# Fitting a minibinder to a PD(D/E)XK endonuclease domain

The surface this binder covers is made of several β-strands, a neighbouring loop and one side of a helix, with nonpolar patches bordered by charged side chains. It belongs to a PD(D/E)XK endonuclease domain-containing protein from Chloroflexota. The binder, 80 residues long, meets it mainly with its fourth strand and its two helices.

Target sequence: MGNTPNTDILCSNIEGTRFVHVQVKTFVPGGRTCSVGMKSEKNFGENFFWVLGGIPEPESKSDFVYYVIPSSVMAKEISKAHQAWLESPGKKGQEHNDSMIRIVTLPPHTSFTGWDVSEYQNRWDLIEQKLKE

Starting binder: MIAEYSVNGVKAEIYKEDDKYYLYASYTSEKNGIKAHIKVAISKDRRKVLALIAVALALFVKDPKDLKEKYRDLASFVVQ

A model of the two together, with the target as the first chain:
């Protein structure tokens, strides 16, 4: 029973009375962007989080990079970015692809709308808090 | 459930559901009182499988060296 269409990881408290849903998206460590897909525009509620991960190969010595982003924040910022991009001049080819493509710009790079996800780095406490409430 | 494995204190179960094979891993953190369950299709997108392992471990394993060791061990088992 642990898999739903919108959930990669289901977290619960020990008693099984509180739940958090996690959707995972990956990016290349050191890369500029992380693809999050069109579902990211939808707010799935207070108990849904996106985890964007820069996941090294198992034998690599590189560090893991994680951003833990509430669904409401993701939905708001991705919708804002997509709309702003659609309204920008002269991007005809992207108009065709952009109806399907949604991205998060990763630190230290700055998104078109200025959204900076640095404050969500390693915010596992956001998930833990929901499971304790 | 087809198979059950233990890797460095993390229990992993393999089972078949809807004609797909899945890894189901669970861990309970004494410190946080939290359980996490991953369900990932085996032999699908390798990077997705690795990412699910890494994220699930990060919920419980806070020491970076320990996290990397457990990730390596589980990944070698799953994505052979």
């Amino acid at each position: 029973m642990g898999n739903t269409p919108n959930t990669d990881i289901l977290c619960s408290n020990i008693e099984g009375t509180r739940f958090v849903h996690v959707q995972v998206k990956t990016f290349v460590p050191g890369g500029r962007t992380c693809s999050v897909g069109m579902k990211s525009e939808k707010n799935f509620g207070e108990n849904f989080f996106w985890v964007l991960g820069g996941i090294p190969e198992p034998e690599s010595k590189s560090d893991f990079v994680y951003y833990v982003i509430p669904s409401s924040v993701m939905a708001k910022e991705i919708s804002k970015a997509h709309q702003a991009w659609l309204e920008s001049p002269g991007k005809k080819g992207q108009e065709h692809n952009d109806s399907m493509i949604r991205i998060v710009t990763l630190p230290p790079h700055t998104s078109f709308t200025g959204w900076d996800v640095s404050e969500y780095q390693n915010r596992w406490d956001l998930i833990e808090q929901k499971l304790k409430e | 459930m087809i198979a059950e494995y233990s890797v460095n204190g993390v229990k992993a179960e393999i089972y078949k559901e809807d004609d797909k094979y899945y890894l189901y891993a669970s861990y309970t953190s004494e410190k946080n009182g939290i359980k996490a369950h991953i369900k990932v299709a085996i032999s699908k997108d390798r990077r997705k499988v690795l990412a699910l392992i890494a994220v699930a471990l990060a919920l419980f394993v806070k020491d970076p060296k320990d996290l990397k060791e457990k990730y390596r061990d589980l990944a070698s088992f799953v994505v052979q």

Every gain, loss and unchanged result below is estimated by computer, as is every structure, and none has been measured. Each trial makes one or more replacements in the baseline, the best design up to that point.

## The first helix and the fourth strand

What happens when the binder takes N32→L, V55→F and L59→K together? By the model, it is far less likely to bind, and no reliable bound arrangement emerges. Originally, binder V55 sits among target I9, V24, V51, Y66 and W124, binder L59 rests on target W124 and I127, and binder N32 only grazes the target. A bulky ring and a new charge could each disturb this nonpolar patch, but their effects cannot be separated.

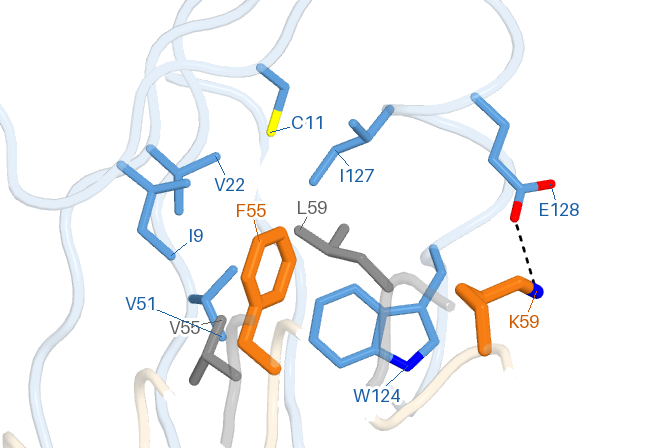
V55→F and L59→K near target I9, V51, W124 and I127, with old side chains gray, new ones orange and target residues blue. Dashes in these pictures mark polar contacts in a single prediction; the text goes by what most predictions agree on, which may be fewer bonds.

How does I34→V, in the binder's fourth strand, fare alone? It is predicted to be harmless, and the baseline stays. Isoleucine touches target E128 and L131, while the shorter valine keeps only L131. Elsewhere, binder R72 gains a hydrogen bond to the backbone of target P58. The extra reach of isoleucine appears dispensable.

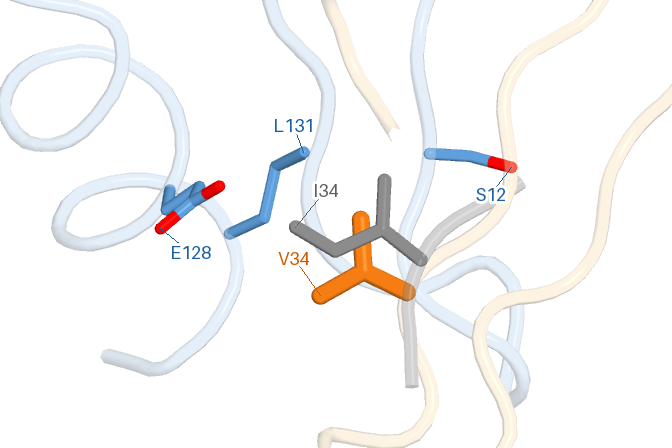
I34→V with target S12, E128 and L131.

What about K39→Y, R46→Q and L59→P in one trial? The set is predicted to be very harmful, leaving no trustworthy model of the complex. Binder K39 only brushes target D8, but R46 forms a salt bridge with target E57, which neutral glutamine cannot do. Proline at 59 lacks a backbone NH and may distort the helix beside target W124 and I127. No single cause is isolated.

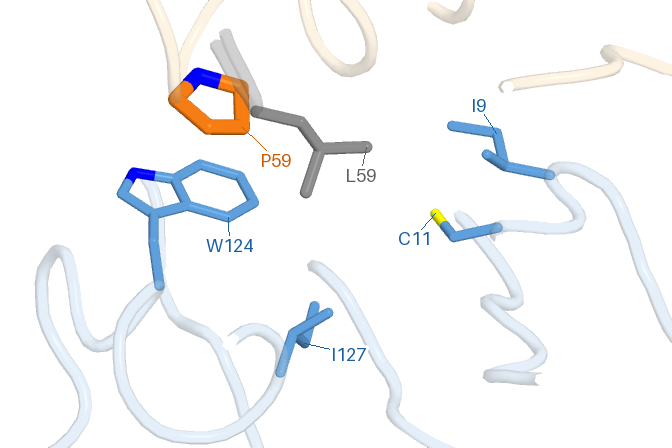
L59→P with target I9, C11, W124 and I127.

How does the binder respond to I38→V, R47→T and A51→S? It is about as likely to bind as before, by the model, so none is kept. On the strand, valine still touches target I9. In the first helix, threonine gives up arginine's glancing contacts, including those with target I55 and E57, while serine settles against target T26. These modest adjustments seem to leave the main packing intact.

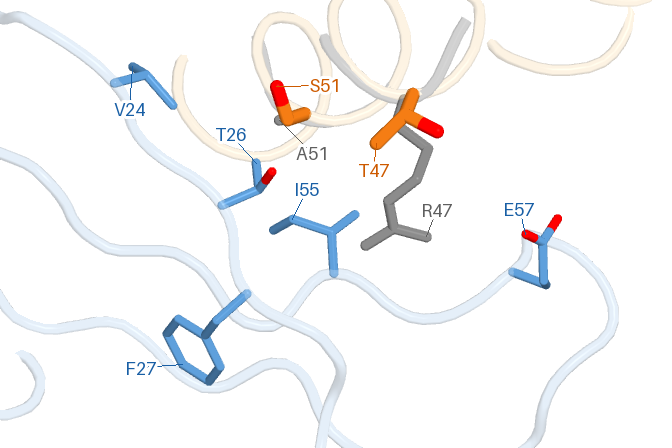
A51→S and R47→T with target V24, T26, F27, I55 and E57.

Where do N32→K, L52→E and V55→L lead? The binder becomes much less likely to bind, by the model, which cannot place it with confidence. In the baseline, binder L52 lies against target D8 and V24, so glutamate would bring a negative charge next to both an acid and a nonpolar group. Leucine at 55 also changes the size and branching of an enclosed side chain. Either could matter, and the change at the peripheral N32 cannot be ruled out.

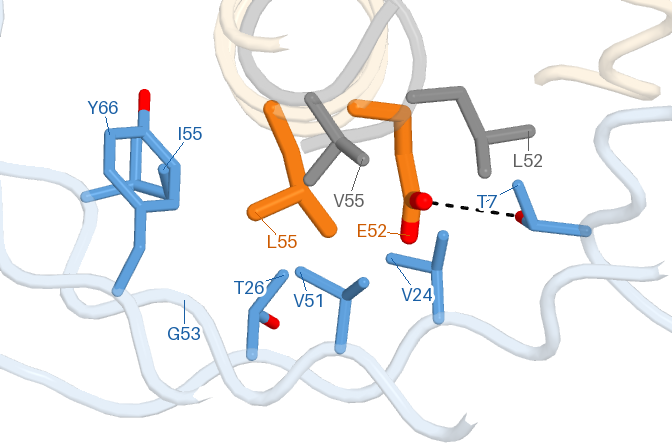
V55→L and L52→E with target T7, V24, V51, I55 and Y66.

And if I34→V is combined with H37→K and V79→F? Together they are predicted to be helpful, and all three enter the baseline. The backbone of binder residue 37 now hydrogen-bonds to target S12 instead of L10, and binder G33 loses its backbone bond to target I14, suggesting that the strand pairing has shifted. Neither V34 nor F79, in the second helix, holds a lasting contact with the target. These contacts do not explain the gain, and although I34→V made no difference alone, no one replacement can take the credit.

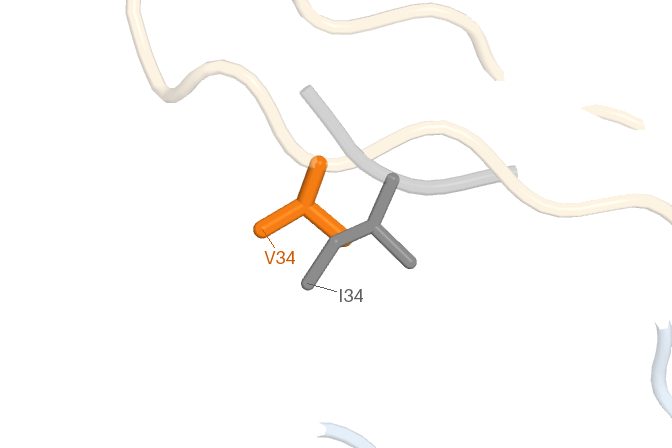
I34→V, with the old binder overlaid on the new pose and no target residue near enough to draw.

## The helices beside the target's loop

What does Y71→M do in the binder's second helix? The replacement is predicted to be strongly harmful. Tyrosine lies against target I55, P58 and F64 and hydrogen-bonds to the backbone of P56, whereas methionine retains only F64. Binder L50 and A54 also lose packing, and R47 takes over the salt bridge to target E57 from R46. Binder G33 regains its bond to target I14, but the design is still set aside. A broad ring with a polar tip seems to hold this loop in a way a flexible chain cannot.

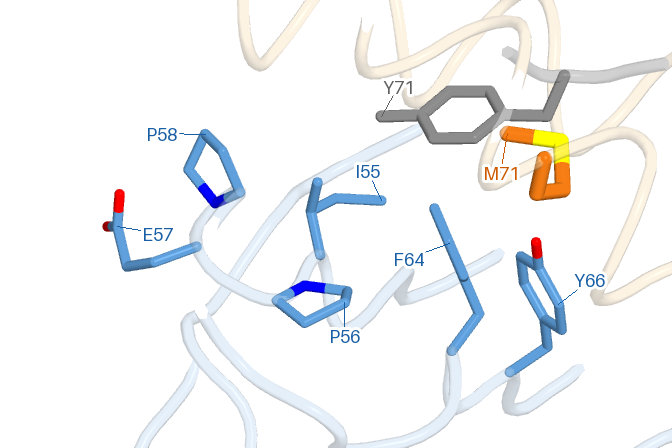
Y71→M with target I55, P56, P58 and F64.

What follows from A54→L in the first helix? By the model, binding becomes far less likely. Leucine touches target I55 and F64 as alanine does, but the backbone hydrogen bond to target Y66 disappears. Binder R46, L50 and K68 also lose contacts with target E57, P58 and S62, respectively. The larger side chain probably props the surfaces apart, and alanine stays.

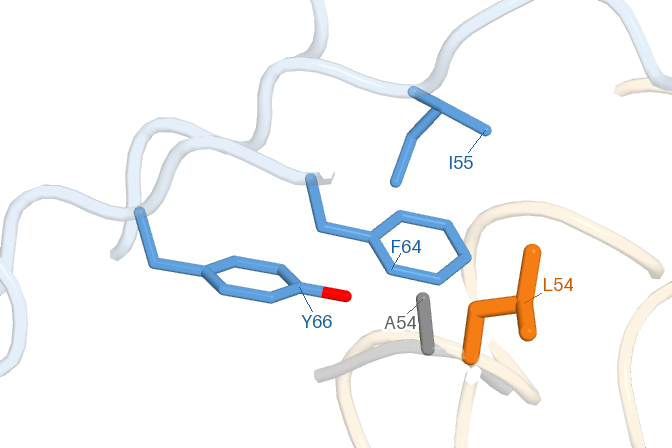
A54→L with target I55, F64 and Y66.

## The strand pairing and the nonpolar patch

Back on the fourth strand, what comes of K35→I? This binder is more likely to bind, by the model, and becomes the baseline. Isoleucine keeps lysine's contact with target I14, and its backbone forms a hydrogen bond with target S12 that the preceding baseline lacks. A β-branched side chain, which forks close to the backbone, favors strand geometry and may steady the pairing. Its nonpolar surface also suits I14.

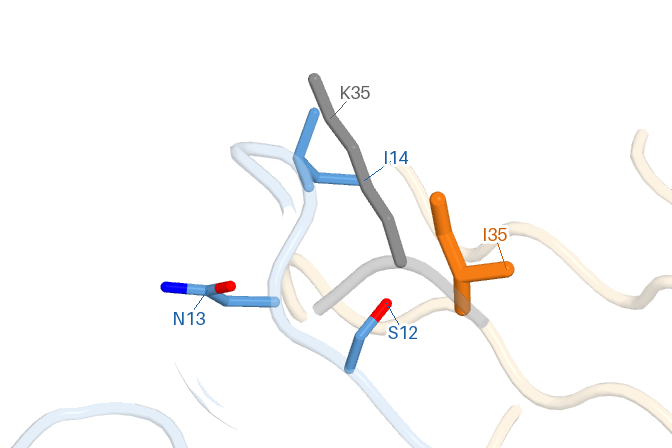
K35→I with target S12, N13 and I14, the old binder overlaid on the new pose.

How is V55→M received in the first helix? It is predicted to be very harmful and is dropped. Methionine still touches target I9, V24, V51 and W124, and it reaches V22 but loses Y66. Since it is just as nonpolar in character as the patch around it, the likely problem is shape: a long chain fits less well than a compact fork.

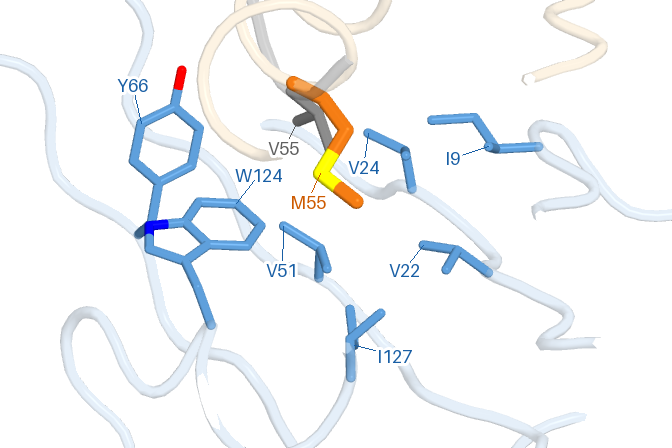
V55→M with target I9, V22, V24, V51, Y66 and W124.

What is the effect of A36→S on the binder's strand? The design is less likely to bind, by the model, so alanine remains. Alanine only skims target I9, L10 and C11. With serine, the backbone at 36 bonds to target S12, but binder I35 loses its own bond to S12, and binder K37 loses one to target L10, its partner in this baseline. The new bond seems to come at the expense of the pairing on either side.

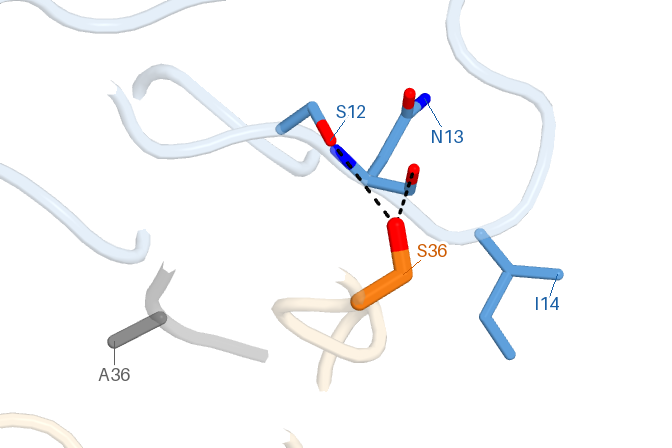
A36→S with target S12, N13 and I14, the old binder overlaid on the new pose.

Farther along that strand, what does I38→F bring? It is predicted to be helpful and joins the baseline. Both side chains lie against target I9, so no new partner accounts for the gain. The ring may cover that nonpolar residue more fully, although the valine tried here with other replacements came with no evident penalty.

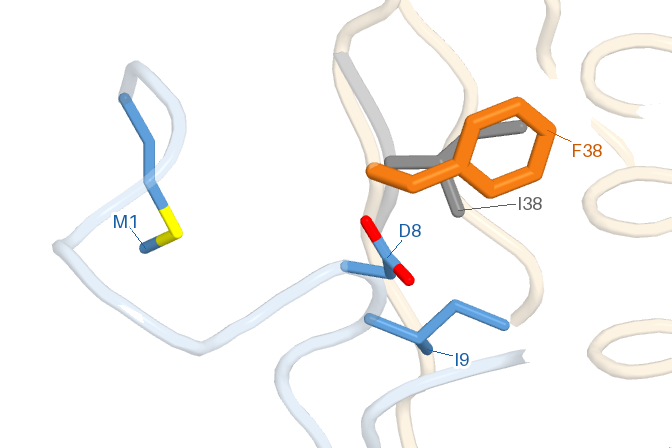
I38→F with target M1, D8 and I9.

## The second helix and the target's loop

Does A75→S matter? It is predicted to be harmless, and the baseline is unchanged. Serine rests on target P58 just as alanine does, though binder R72 loses its contact with that proline. This spot apparently accepts a small side chain with or without a hydroxyl.

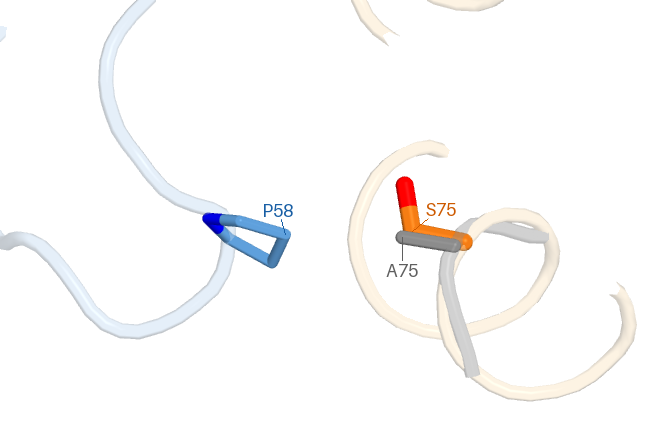
A75→S with target P58.

What changes with K68→R? By the model, the chance of binding hardly moves, and lysine stays. Lysine already hydrogen-bonds to the backbone of target K61 and S62 and leans on F64. Arginine preserves all this while adding a bond to the backbone of target S60 and packing against K61. Either long, basic side chain seems to serve the loop, and added contacts need not mean a better design.

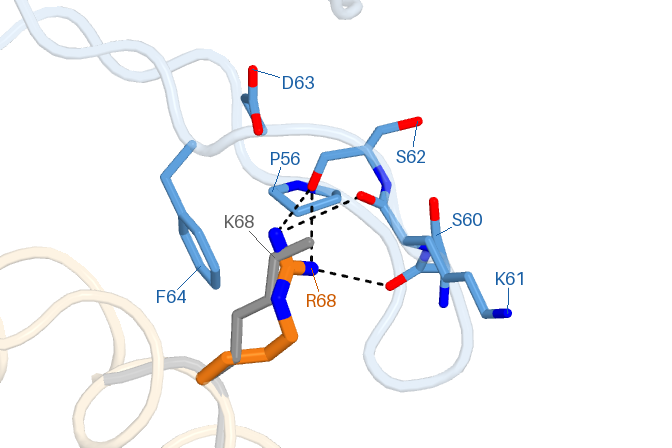
K68→R with target S60, K61, S62 and F64.

## The first helix and the first strand

What happens with L52→V in the first helix? The binder is much less likely to bind, by the model, and leucine is retained. Both residues touch target D8, I9 and V24, so the contacts alone do not explain the drop. Valine may fill the space less completely, and it is generally less comfortable in a helix than leucine.

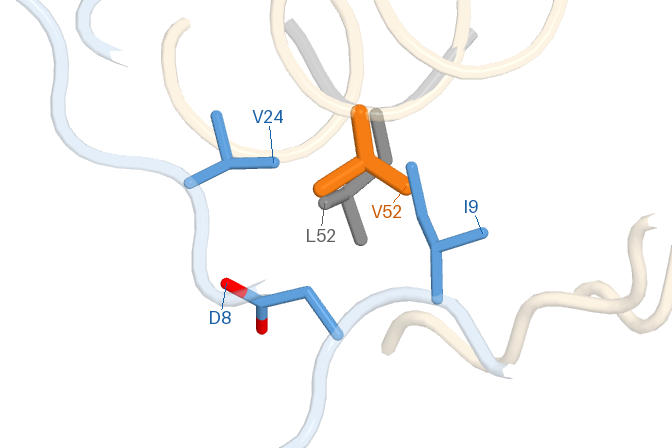
L52→V with target D8, I9 and V24.

How about V7→K, in the binder's first strand? This replacement is predicted to be harmless but is not adopted. Neither side chain stays in contact with the target, which is probably why the added charge makes little difference.

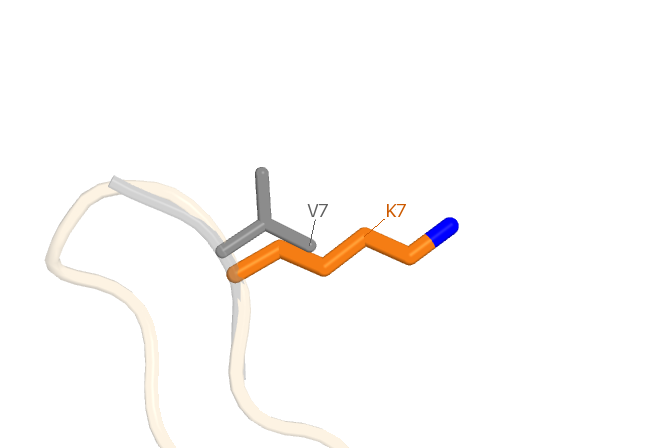
V7→K, with no target residue near enough to draw.

What does V55→T do in the first helix? The binder is roughly as likely to bind as the baseline, by the model, and valine stays. Threonine keeps the contacts with target I9, V24, V51, Y66 and W124 and adds a backbone hydrogen bond to Y66, while binder R72 slips off target P58. Threonine has nearly valine's shape, whereas methionine, and the sets containing leucine or phenylalanine, all fare badly. Size and branching therefore seem to count for more here than being wholly nonpolar.

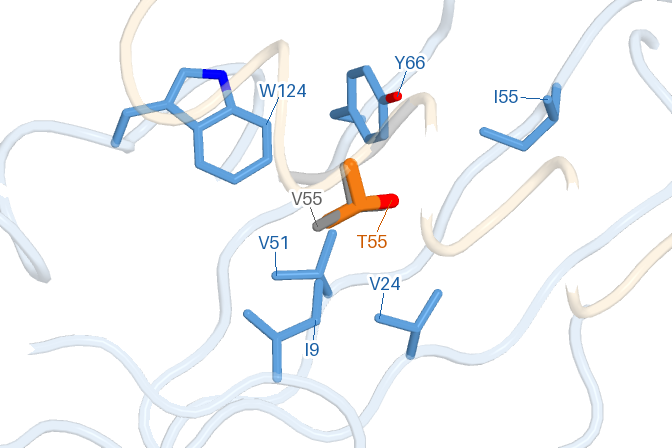
V55→T with target I9, V24, V51, Y66 and W124.

A turn along the helix, what comes of A58→R? It is predicted to be harmless, leaving the baseline as it is. Arginine lies against target Y66 and W124, as alanine does. Its hydrocarbon stem can probably rest on the rings while its charged end points toward water.

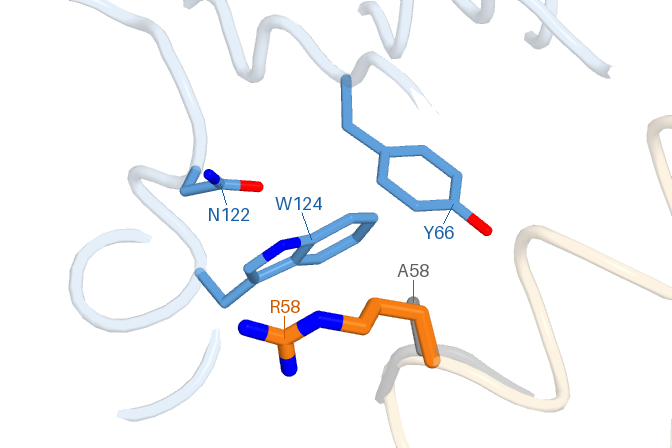
A58→R with target Y66, N122 and W124.

## What this target wants

The best design overall carries I34→V, K35→I, H37→K, I38→F and V79→F. By the model, it is far more likely to bind than the starting design, and its interface is predicted with confidence.

Final binder: MIAEYSVNGVKAEIYKEDDKYYLYASYTSEKNGVIAKFKVAISKDRRKVLALIAVALALFVKDPKDLKEKYRDLASFVFQ

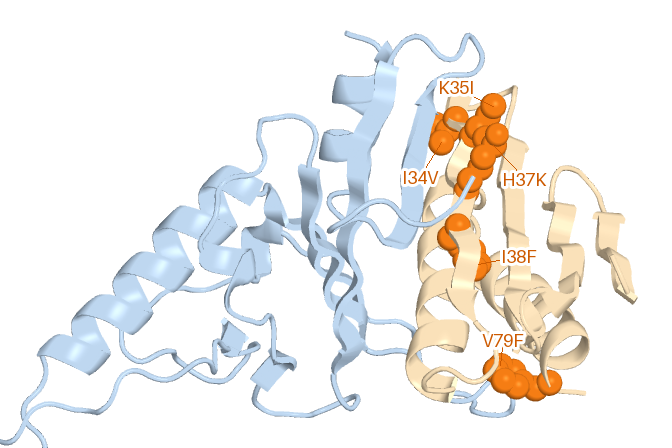
The whole final complex, with the target pale blue, the binder pale orange and side chains that differ from the start as orange spheres.

Along the binder's fourth strand, the predictions favor backbone pairing from positions 35 and 37 to target S12 and L10. They prefer isoleucine to lysine at 35, against target I14, alanine to serine at 36, and phenylalanine to isoleucine at 38, against target I9.

In the first helix, they favor a close fit: leucine at binder position 52, a small alanine at 54 and a compact valine or threonine at 55. Shortening 52 to valine, enlarging 54 to leucine or lengthening 55 to methionine is best avoided. Binder L59, against target W124 and I127, is prudent to keep, although it is only ever replaced alongside other residues. Binder R46, K48 and K62 form salt bridges with target E57, D8 and E128, but their individual worth is untested.

In the second helix, the predictions favor tyrosine over methionine at binder position 71, where it both covers the target's loop and bonds to its backbone. Lysine or arginine suits 68, and alanine or serine suits 75. Binder positions 7 and 58 each accept a long, charged side chain, leaving some freedom around a core that is sensitive to shape.